Q: The target is a bacterial carrier domain-containing protein: MTREEALAAITKALTETVGSVDGDVTEGTDLVADGMLDSLDSMTFLFELENGLGTKLAAIDEAYEDFRVGALVDIVVQATA

The starting antibody Fv, with VH and VL each numbered sequentially, is: VH: QVQLLESGAELARPGASVKLSCKASGYRSPKLQIQWVRQRPGQGLEWIGAILMYKGRTRYSQKFKGKATLTADTSSSTASMQLSSLASEDSAVYYCARYTFDILYWGQGTSVTVSS VL: DIQMTQSPSSLSASLGGKVTITCKANQDINNNLAWYQHKPGKGPRLLIYYGPKLQSGISSRFSGSGSGRDYSFSISNLEPEDAATYYCLQDGRTRLTFGGGTKLEIK

Predicted structure:
């Protein structure tokens, strides 16, 4: 999966989680620090992301806390390579 | 260790509905995911669906869409599965299981018997 | 949808022997595969996950191997308590697909 495809999948999962997204989502975005996700919605977001990808993201466990989009893109590209 | 407390065996008539419950005692995280699986007599394991306890997000096997409905009560850490329009092929042992650290922990199973 | 083909469906083996069970996926599953032991009246028990990883507390007599679409599971030095049905599981976390199972009898 390309980085552009991964970004699209992440953006879709975010929209599925919070309903609508104001502003651009880029690899420079931090979904939590920029206020797009709260800490309780982060697991719903990961659930939607894995479902949209059709695969488990093994790098993401219960302790995962890095919601920078670039980091998530790295994980998705690596898991789908 | 998280314990899964499953509801008791069910006997039902064809066309009826039953509701099975699965309580994750000792688990307090909104990150709890509950998976549901069945095994018909002499058959293998079949995945039914999954629910994320926080906000009740669900996924279903295509085979079980319309048959199974998954719900969650986060205040009691209880997931439930309703099976509707029961038929003899729905007689099975039904398991709930939870995710933690990429590991499924399974309950003991709940027997459902559909008799005509 | 992902499909898992598990072979054989049953087998019989002697104490102290070795058995091997295989699972083949219809597409690459990227080591998102686990192996479970299932005995009547109990929930399934995890043995091997994410390809070859041995679960904590599980004997090293159990092993897994493979990649892509083709995965194998072995039990060495068979013991009486190894009599069970074994399943591979494609673990997508939000979607699961089981193999058909292998019933192991110990002579």
């Amino acid at each position: 999966m390309t980085r552009e495809e991964a970004l699209a999948a992440i953006t879709k999962a975010l929209t599925e989680t919070v309903g609508s997204v104001d502003g651009d989502v880029t690899e420079g975005t931090d979904l939590v620090a920029d206020g797009m996700l709260d800490s309780l919605d982060s697991m719903t977001f990961l659930f939607e992301l894995e479902n949209g990808l059709g695969t488990k993201l093994a790098a993401i466990d219960e302790a995962y806390e890095d919601f920078r989009v670039g980091a998530l893109v790295d994980i998705v590209v690596q898991a789908t390579a | 260790q998280v314990q899964l407390l499953e509801s008791g065996a069910e006997l039902a008539r064809p066309g009826a509905s039953v509701k099975l419950s699965c309580k994750a005692s000792g688990y307090r995280s909104p990150k709890l995911q509950i998976q549901w699986v069945r095994q018909r007599p002499g058959q293998g394991l079949e995945w039914i669906g999954a629910i994320l306890m926080y906000k009740g997000r669900t996924r279903y096997s295509q085979k079980f869409k319309g048959k199974a409905t998954l719900t969650a009560d986060t205040s009691s850490s209880t997931a439930s599965m309703q099976l509707s329009s029961l038929a003899s092929e729905d007689s099975a042992v039904y398991y709930c299981a939870r995710y933690t650290f990429d590991i499924l922990y399974w309950g003991q199973g709940t027997s459902v018997t559909v008799s005509s | 949808d992902i499909q898992m083909t598990q072979s054989p469906s049953s087998l019989s083996a002697s104490l102290g022997g070795k058995v091997t069970i295989t699972c083949k996926a219809n597409q690459d599953i990227n080591n998102n595969l686990a192996w479970y032991q299932h005995k009547p009246g109990k929930g399934p028990r995890l043995l091997i996950y994410y390809g070859p990883k041995l679960q904590s507390g599980i004997s090293s007599r159990f092993s897994g191997s493979g990649s892509g679409r083709d995965y194998s599971f072995s039990i060495s030095n068979l013991e009486p308590e190894d009599a069970a049905t074994y399943y591979c599981l494609q673990d997508g976390r939000t979607r699961l697909t089981f193999g058909g199972g292998t019933k192991l009898e110990i002579k």

A: All structures and shifts in binding discussed here are computed predictions, unconfirmed by measurement.

Q: What happens with VH L52Y, Y54W, K55P and D102G?

A: VH Leu52 rests against the target's Met43, Thr44 and Phe47, and VH Tyr54 against its Leu40. VH Lys55 forms a salt bridge with target Asp41, while VH Asp102 grazes the surface. The variant ranks lower and has no reliable pose. Larger rings may crowd the helix, and proline cannot keep the salt bridge.

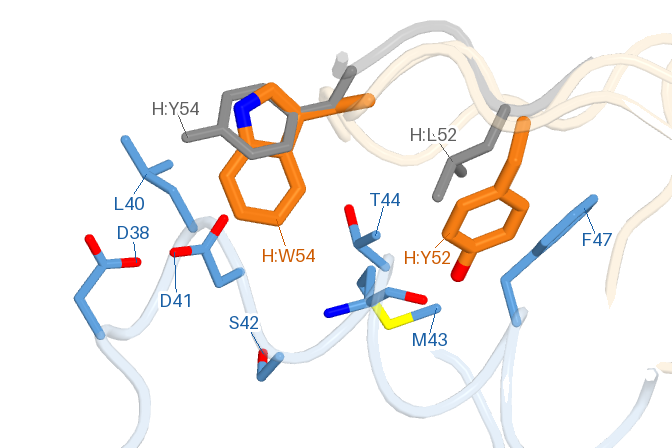
VH L52Y and Y54W are overlaid near target Leu40, Met43 and Phe47, with old side chains gray, new ones orange and target residues blue. Each close-up shows one of several predicted models, with close polar atoms joined by dashes; the text follows the consensus of the predictions, so the two can differ.

Q: What about VH Y54H and F101D with VL G92L and R93K?

A: VH Tyr54 meets target Leu40, while VH Phe101 and VL Gly92 make only glancing contact. VL Arg93 pairs with the target's Glu50 but sits near its positive Lys56. This step comes out ahead in the prediction and becomes the running best. VH His54 hydrogen-bonds to the backbone of target Leu40, and the backbones of VL Leu92 and Thr94 bond to those of target Lys56 and Gly54. VL Lys93 touches little, and VH Asp101 has no steady partner. Backbone pairing and reduced repulsion may both help.

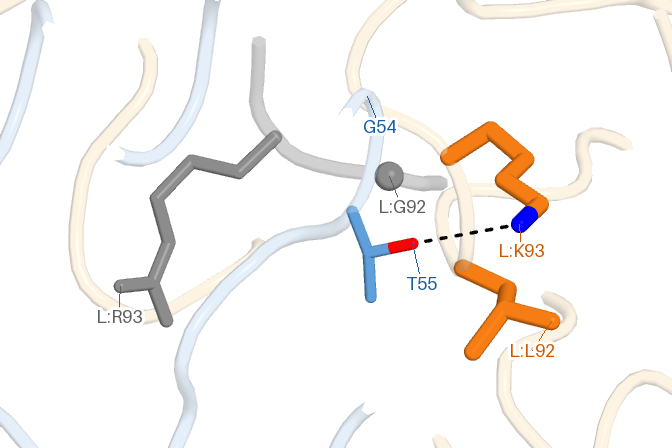
VL R93K and G92L are overlaid beside target Gly54 and Thr55.

Q: How do VH R57S, R59K and Y99F fare with VL D91Q?

A: VH Arg57 and Arg59 lie against target Phe47 and form salt bridges with target Glu48 and Glu50, respectively. VL Asp91 pairs with target Lys56, which VH Tyr99 brushes. The result ranks far lower, with no dependable placement. Disturbing several charge pairs together is a plausible cause.

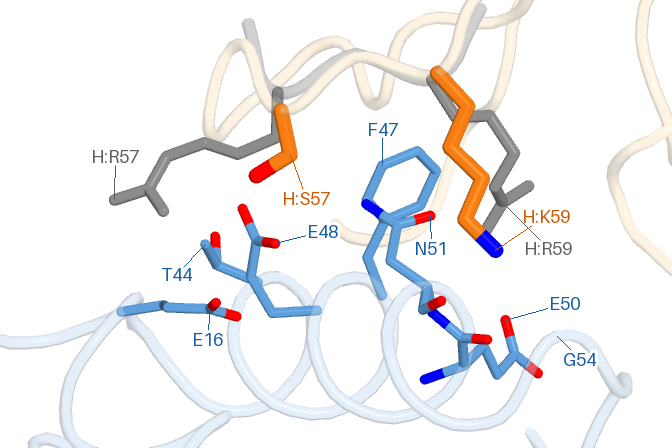
VH R57S and R59K are overlaid near target Phe47, Glu48 and Glu50.

Q: And VL L92H alone?

A: VL Leu92 bonds to target Lys56, backbone to backbone. The prediction is about level, so leucine stays. Histidine only skims target Thr55 and Lys56, and the contacts do not explain why losing the bond costs so little.

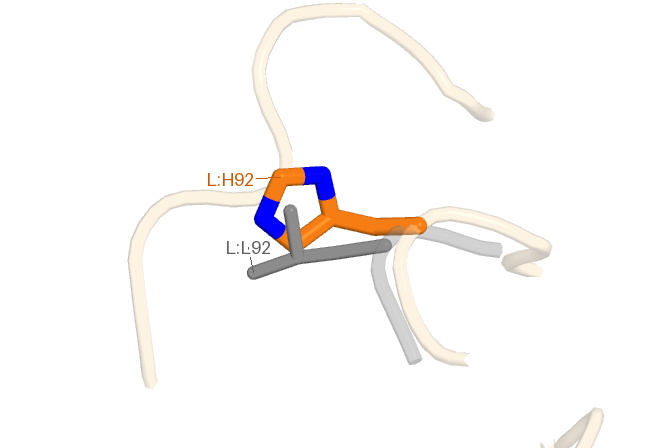
VL L92H is shown with no target residue close enough to draw.

Q: What comes of VH R57P with VL N32E and L96A?

A: VH Arg57 pairs with the target's Glu48 and bonds to its Glu16 backbone. VL Asn32 hydrogen-bonds to target Lys56, and VL Leu96 has no steady contact. The variant ranks about the same and is not kept. VH Pro57 still leans on target Thr44 and Phe47, VL Glu32 gains a salt bridge to target Lys56, and VL Ala96 stays clear. Gains may offset losses.

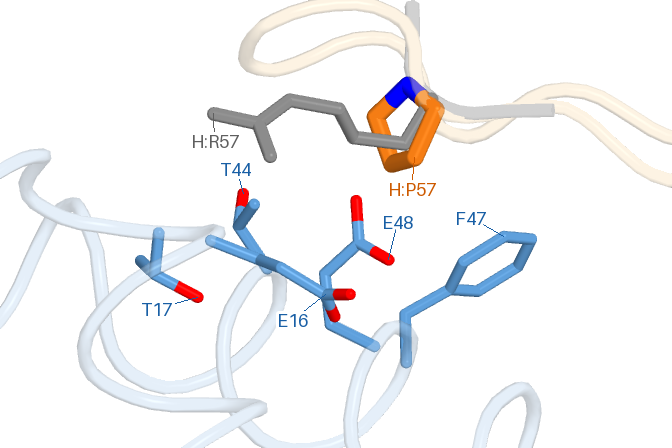
VH R57P appears beside target Thr44, Phe47 and Glu48.

Q: Suppose VH R57P and VL N32E come with VH K31T instead?

A: VH Arg57 and VL Asn32 start as just described. VH Lys31 lies against the target's Met43 and Glu62 and bonds to its Ile60 backbone. This combination falls far behind in the prediction, without a trustworthy pose. It differs from the previous variant at both VH 31 and VL 96, so threonine alone cannot be blamed.

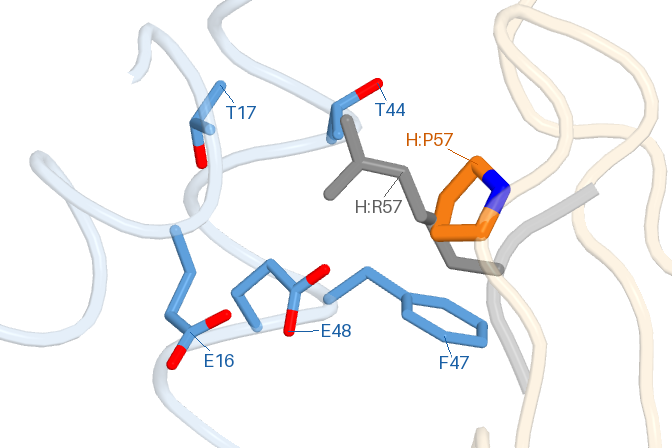
VH R57P is drawn with target Glu16, Phe47 and Glu48.

Q: What do VH R59V and VL Y50K and K93R do?

A: VH Arg59 engages target Phe47, Glu50 and Asn51. VL Tyr50 has no stable contact, and VL Lys93 grazes target Gly54 and Thr55. The step is predicted to weaken binding greatly, and no clear pose emerges. Valine's inability to replace arginine's polar bonds may contribute.

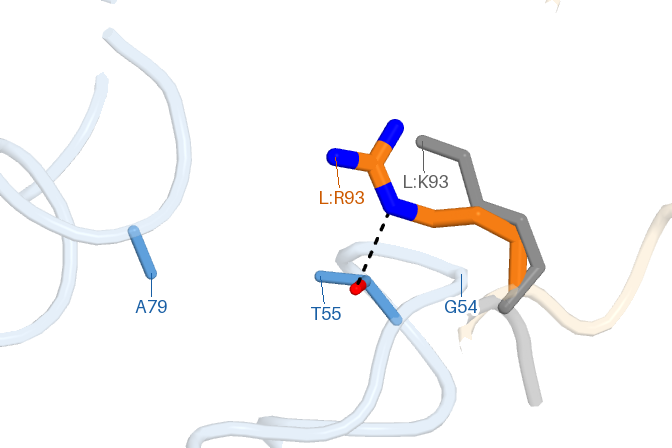
VL K93R is shown near target Gly54 and Thr55.

Q: How about VH L32H, R57P and Y99E with VL N32E?

A: VH Leu32 has no steady partner, and VH Arg57 pairs with target Glu48. VH Tyr99 brushes target Lys56, to which VL Asn32 bonds. The modelled interface improves, and all four changes carry forward. VH Glu99 takes over the salt bridge to target Lys56 from VL Asp91, VH Pro57 rests on target Phe47, and VH His54 gains a hydrogen bond to target Asp41. Position 32 contacts little in either chain. An acid beside that lysine makes chemical sense, though its effect is not isolated.

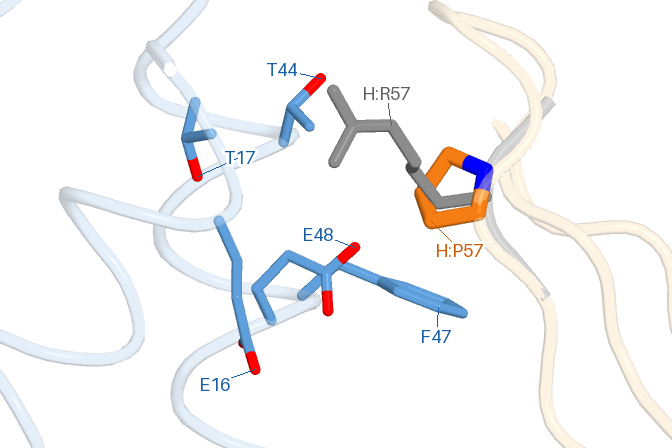
VH R57P is pictured with target Thr44, Phe47 and Glu48.

Q: What follows from VH P30L and H54Q with VL D91W and L92N?

A: VH Pro30 skims target Met43, and VH His54 engages target Leu40 and Asp41. VL Asp91 lies just within reach of target Lys56, whose backbone VL Leu92 holds. The variant is far inferior by the score and cannot be placed reliably. A bulky tryptophan replacing an acid near lysine is one suspect, and losing the histidine ring is another.

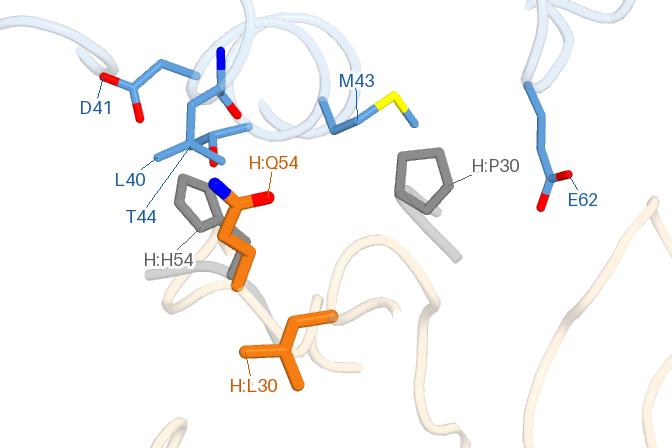
VH H54Q and P30L are overlaid near target Leu40, Asp41 and Met43.

Q: And VH S29G, P57I and D101G with VL E32K?

A: VH Ser29 and Asp101 lie near target Glu62, VH Pro57 meets target Phe47, and VL Glu32 grazes target Ala58. This ranks much lower, and its pose is uncertain. Adding glycines and removing proline could loosen the loops, while the new lysine might repel target Lys56.

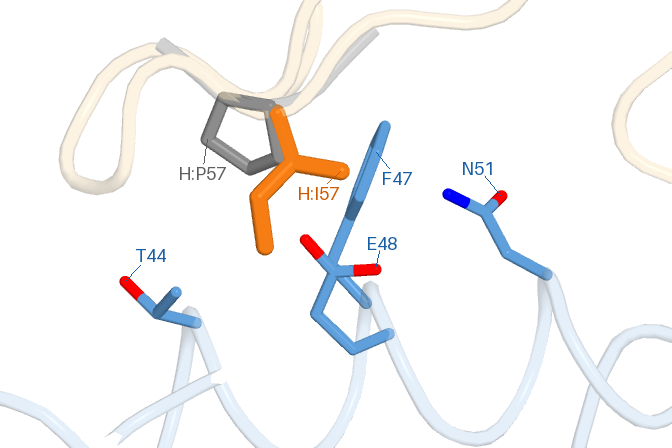
VH P57I is overlaid beside target Thr44, Phe47 and Glu48.

Q: Where do VH R59G and E99K with VL K93R and L96Y land?

A: VH Arg59 and Glu99 pair with target Glu50 and Lys56, respectively. VL Lys93 rests on target Thr55, and VL Leu96 brushes target Lys56. They land far behind in the prediction, with no convincing pose. Removing one salt bridge and turning another into repulsion probably matters.

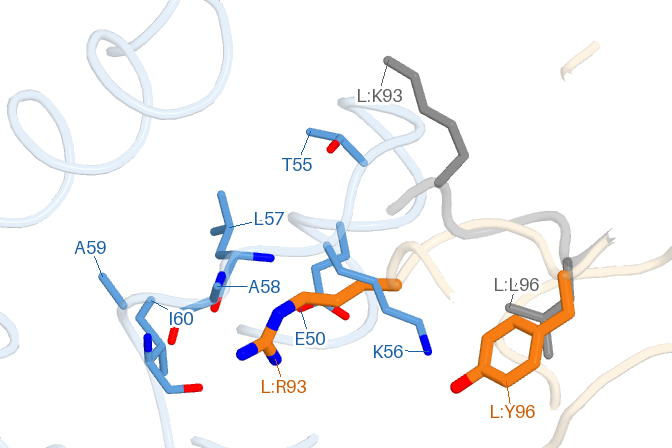
VL K93R and L96Y are overlaid near target Glu50, Thr55 and Lys56.

Q: What about VH R59I with VL D91L and T94N?

A: VH Arg59 holds target Phe47, Glu50 and Asn51, VL Asp91 skims target Lys56, and VL Thr94 fits against target Glu50, Gly54 and Thr55. The modelled interface deteriorates. VH Ile59 reaches only target Asn51, and VL Leu91 remains marginal. VL Asn94 bonds to the target's backbone at Glu50 instead of Gly54. The lost salt bridge and aromatic contact likely contribute.

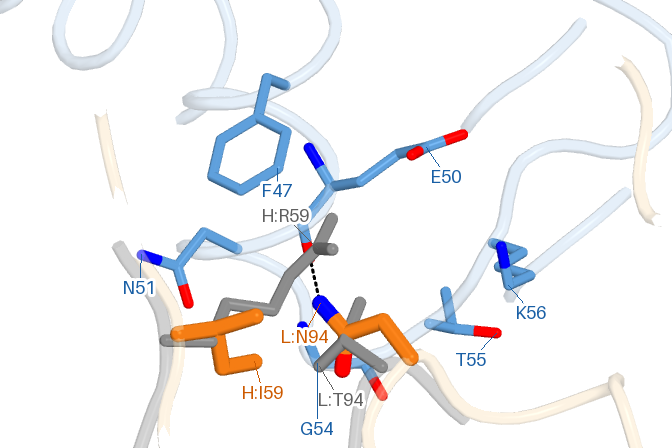
VL T94N and VH R59I appear with target Phe47, Glu50, Asn51 and Gly54.

Q: How do VH R59Q, T100I and D102F compare?

A: VH Arg59 has those same partners, VH Thr100 grazes target Glu62, and VH Asp102 now pairs with target Lys56. Binding is predicted to weaken sharply, leaving no credible pose. Neutralizing two charged partners may be why.

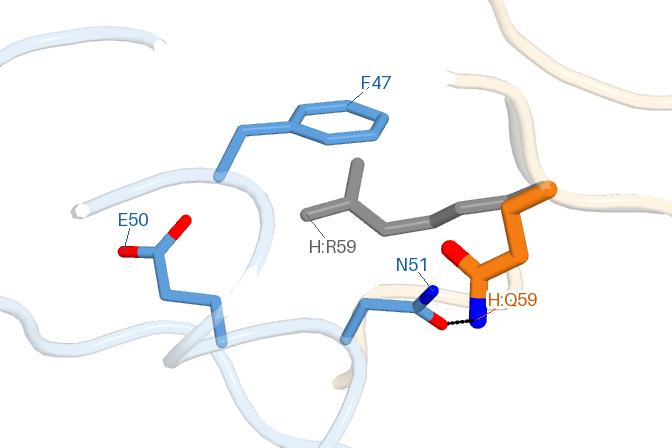
VH R59Q is drawn beside target Phe47, Glu50 and Asn51.

Q: What happens with VH R28T, K31T and T100D?

A: VH Arg28 has no lasting contact, VH Lys31 lies against target Met43 and Glu62, and VH Thr100 skims the latter. This step ranks higher and becomes the running best. VH Thr31 keeps the contact with target Met43, VH Thr28 stays clear, and VH Pro57 now also reaches target Thr44. VH Asp100 sits near the like charge of target Glu62, so the contacts explain the gain poorly.

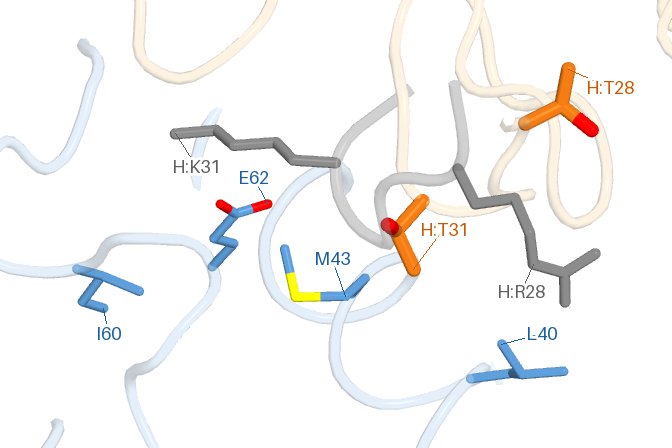
VH K31T and R28T are shown with target Leu40, Met43 and Glu62.

Q: And VL L96A by itself?

A: VL Leu96 only brushes target Lys56. Alanine is superior by the score and is kept. It makes no steady contact, but VL Asp91 regains its salt bridge to target Lys56, suggesting that the smaller side chain leaves room for that pair.

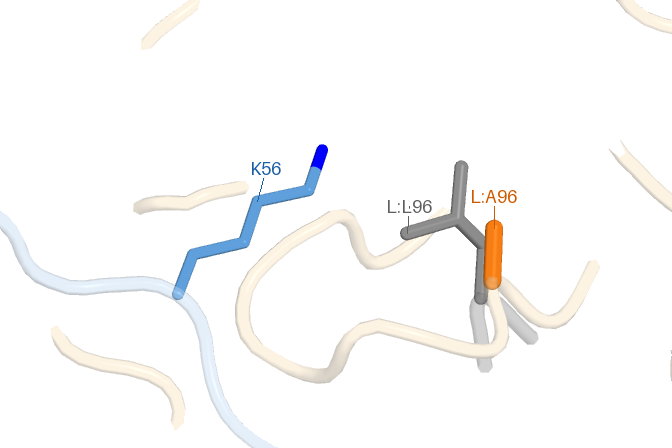
VL L96A appears beside target Lys56.

Q: What does VH D102E do?

A: VH Asp102 has no steady partner in the running best. The ranking is essentially unchanged, so aspartate stays. Glutamate finds no partner either, as might be expected when the same charge is merely extended.

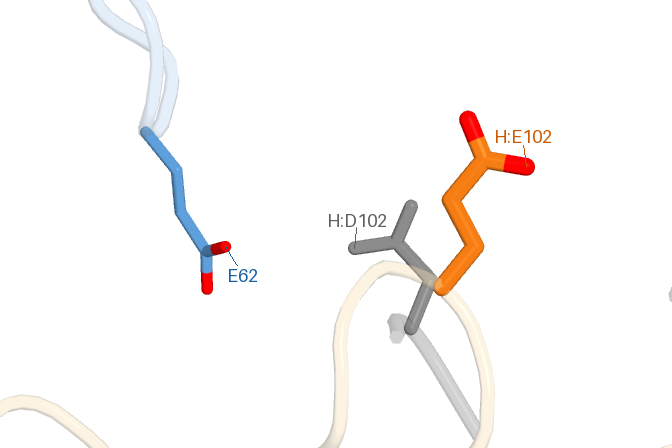
VH D102E is shown near target Glu62.

Q: Which design is best overall?

A: The one completed by VL L96A ranks far higher than the start, with a moderately confident predicted interface. It carries VH R28T, K31T, L32H, Y54H, R57P, Y99E, T100D and F101D, plus VL N32E, G92L, R93K and L96A.

Its sequence is: VH: QVQLLESGAELARPGASVKLSCKASGYTSPTHQIQWVRQRPGQGLEWIGAILMHKGPTRYSQKFKGKATLTADTSSSTASMQLSSLASEDSAVYYCAREDDDILYWGQGTSVTVSS VL: DIQMTQSPSSLSASLGGKVTITCKANQDINNELAWYQHKPGKGPRLLIYYGPKLQSGISSRFSGSGSGRDYSFSISNLEPEDAATYYCLQDLKTRATFGGGTKLEIK

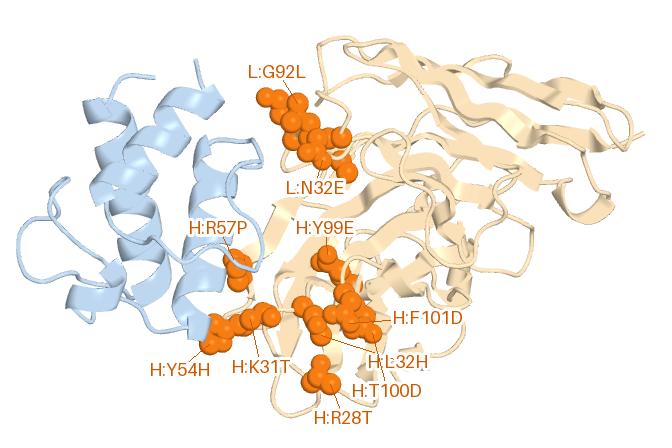
The whole complex shows the target in pale blue and the binder in pale orange, with side chains that differ from the start as orange spheres.

Q: What does this target want from a binder?

A: The predictions favor compact, largely nonpolar cover over target Leu40, Met43, Thr44 and Phe47, supplied by VH Pro30, Thr31, Leu52 and Pro57. Polar partners border that patch: VH His54 and Lys55 for target Asp41, and the long, positive VH Arg59 for target Glu50 and Asn51.

Along the target's Gly54 to Lys56 loop, they favor backbone hydrogen bonds from VL Leu92 and Thr94, an acid at VL 91 and a small residue at VL 96.

They disfavor replacing VH Arg59 or VL Asp91, restoring arginine at VL 93, or putting lysine at VH 99 or VL 32, though each warning rests on grouped changes. Context matters too, since VH K31T and R57P each appear in both a gain and a large loss.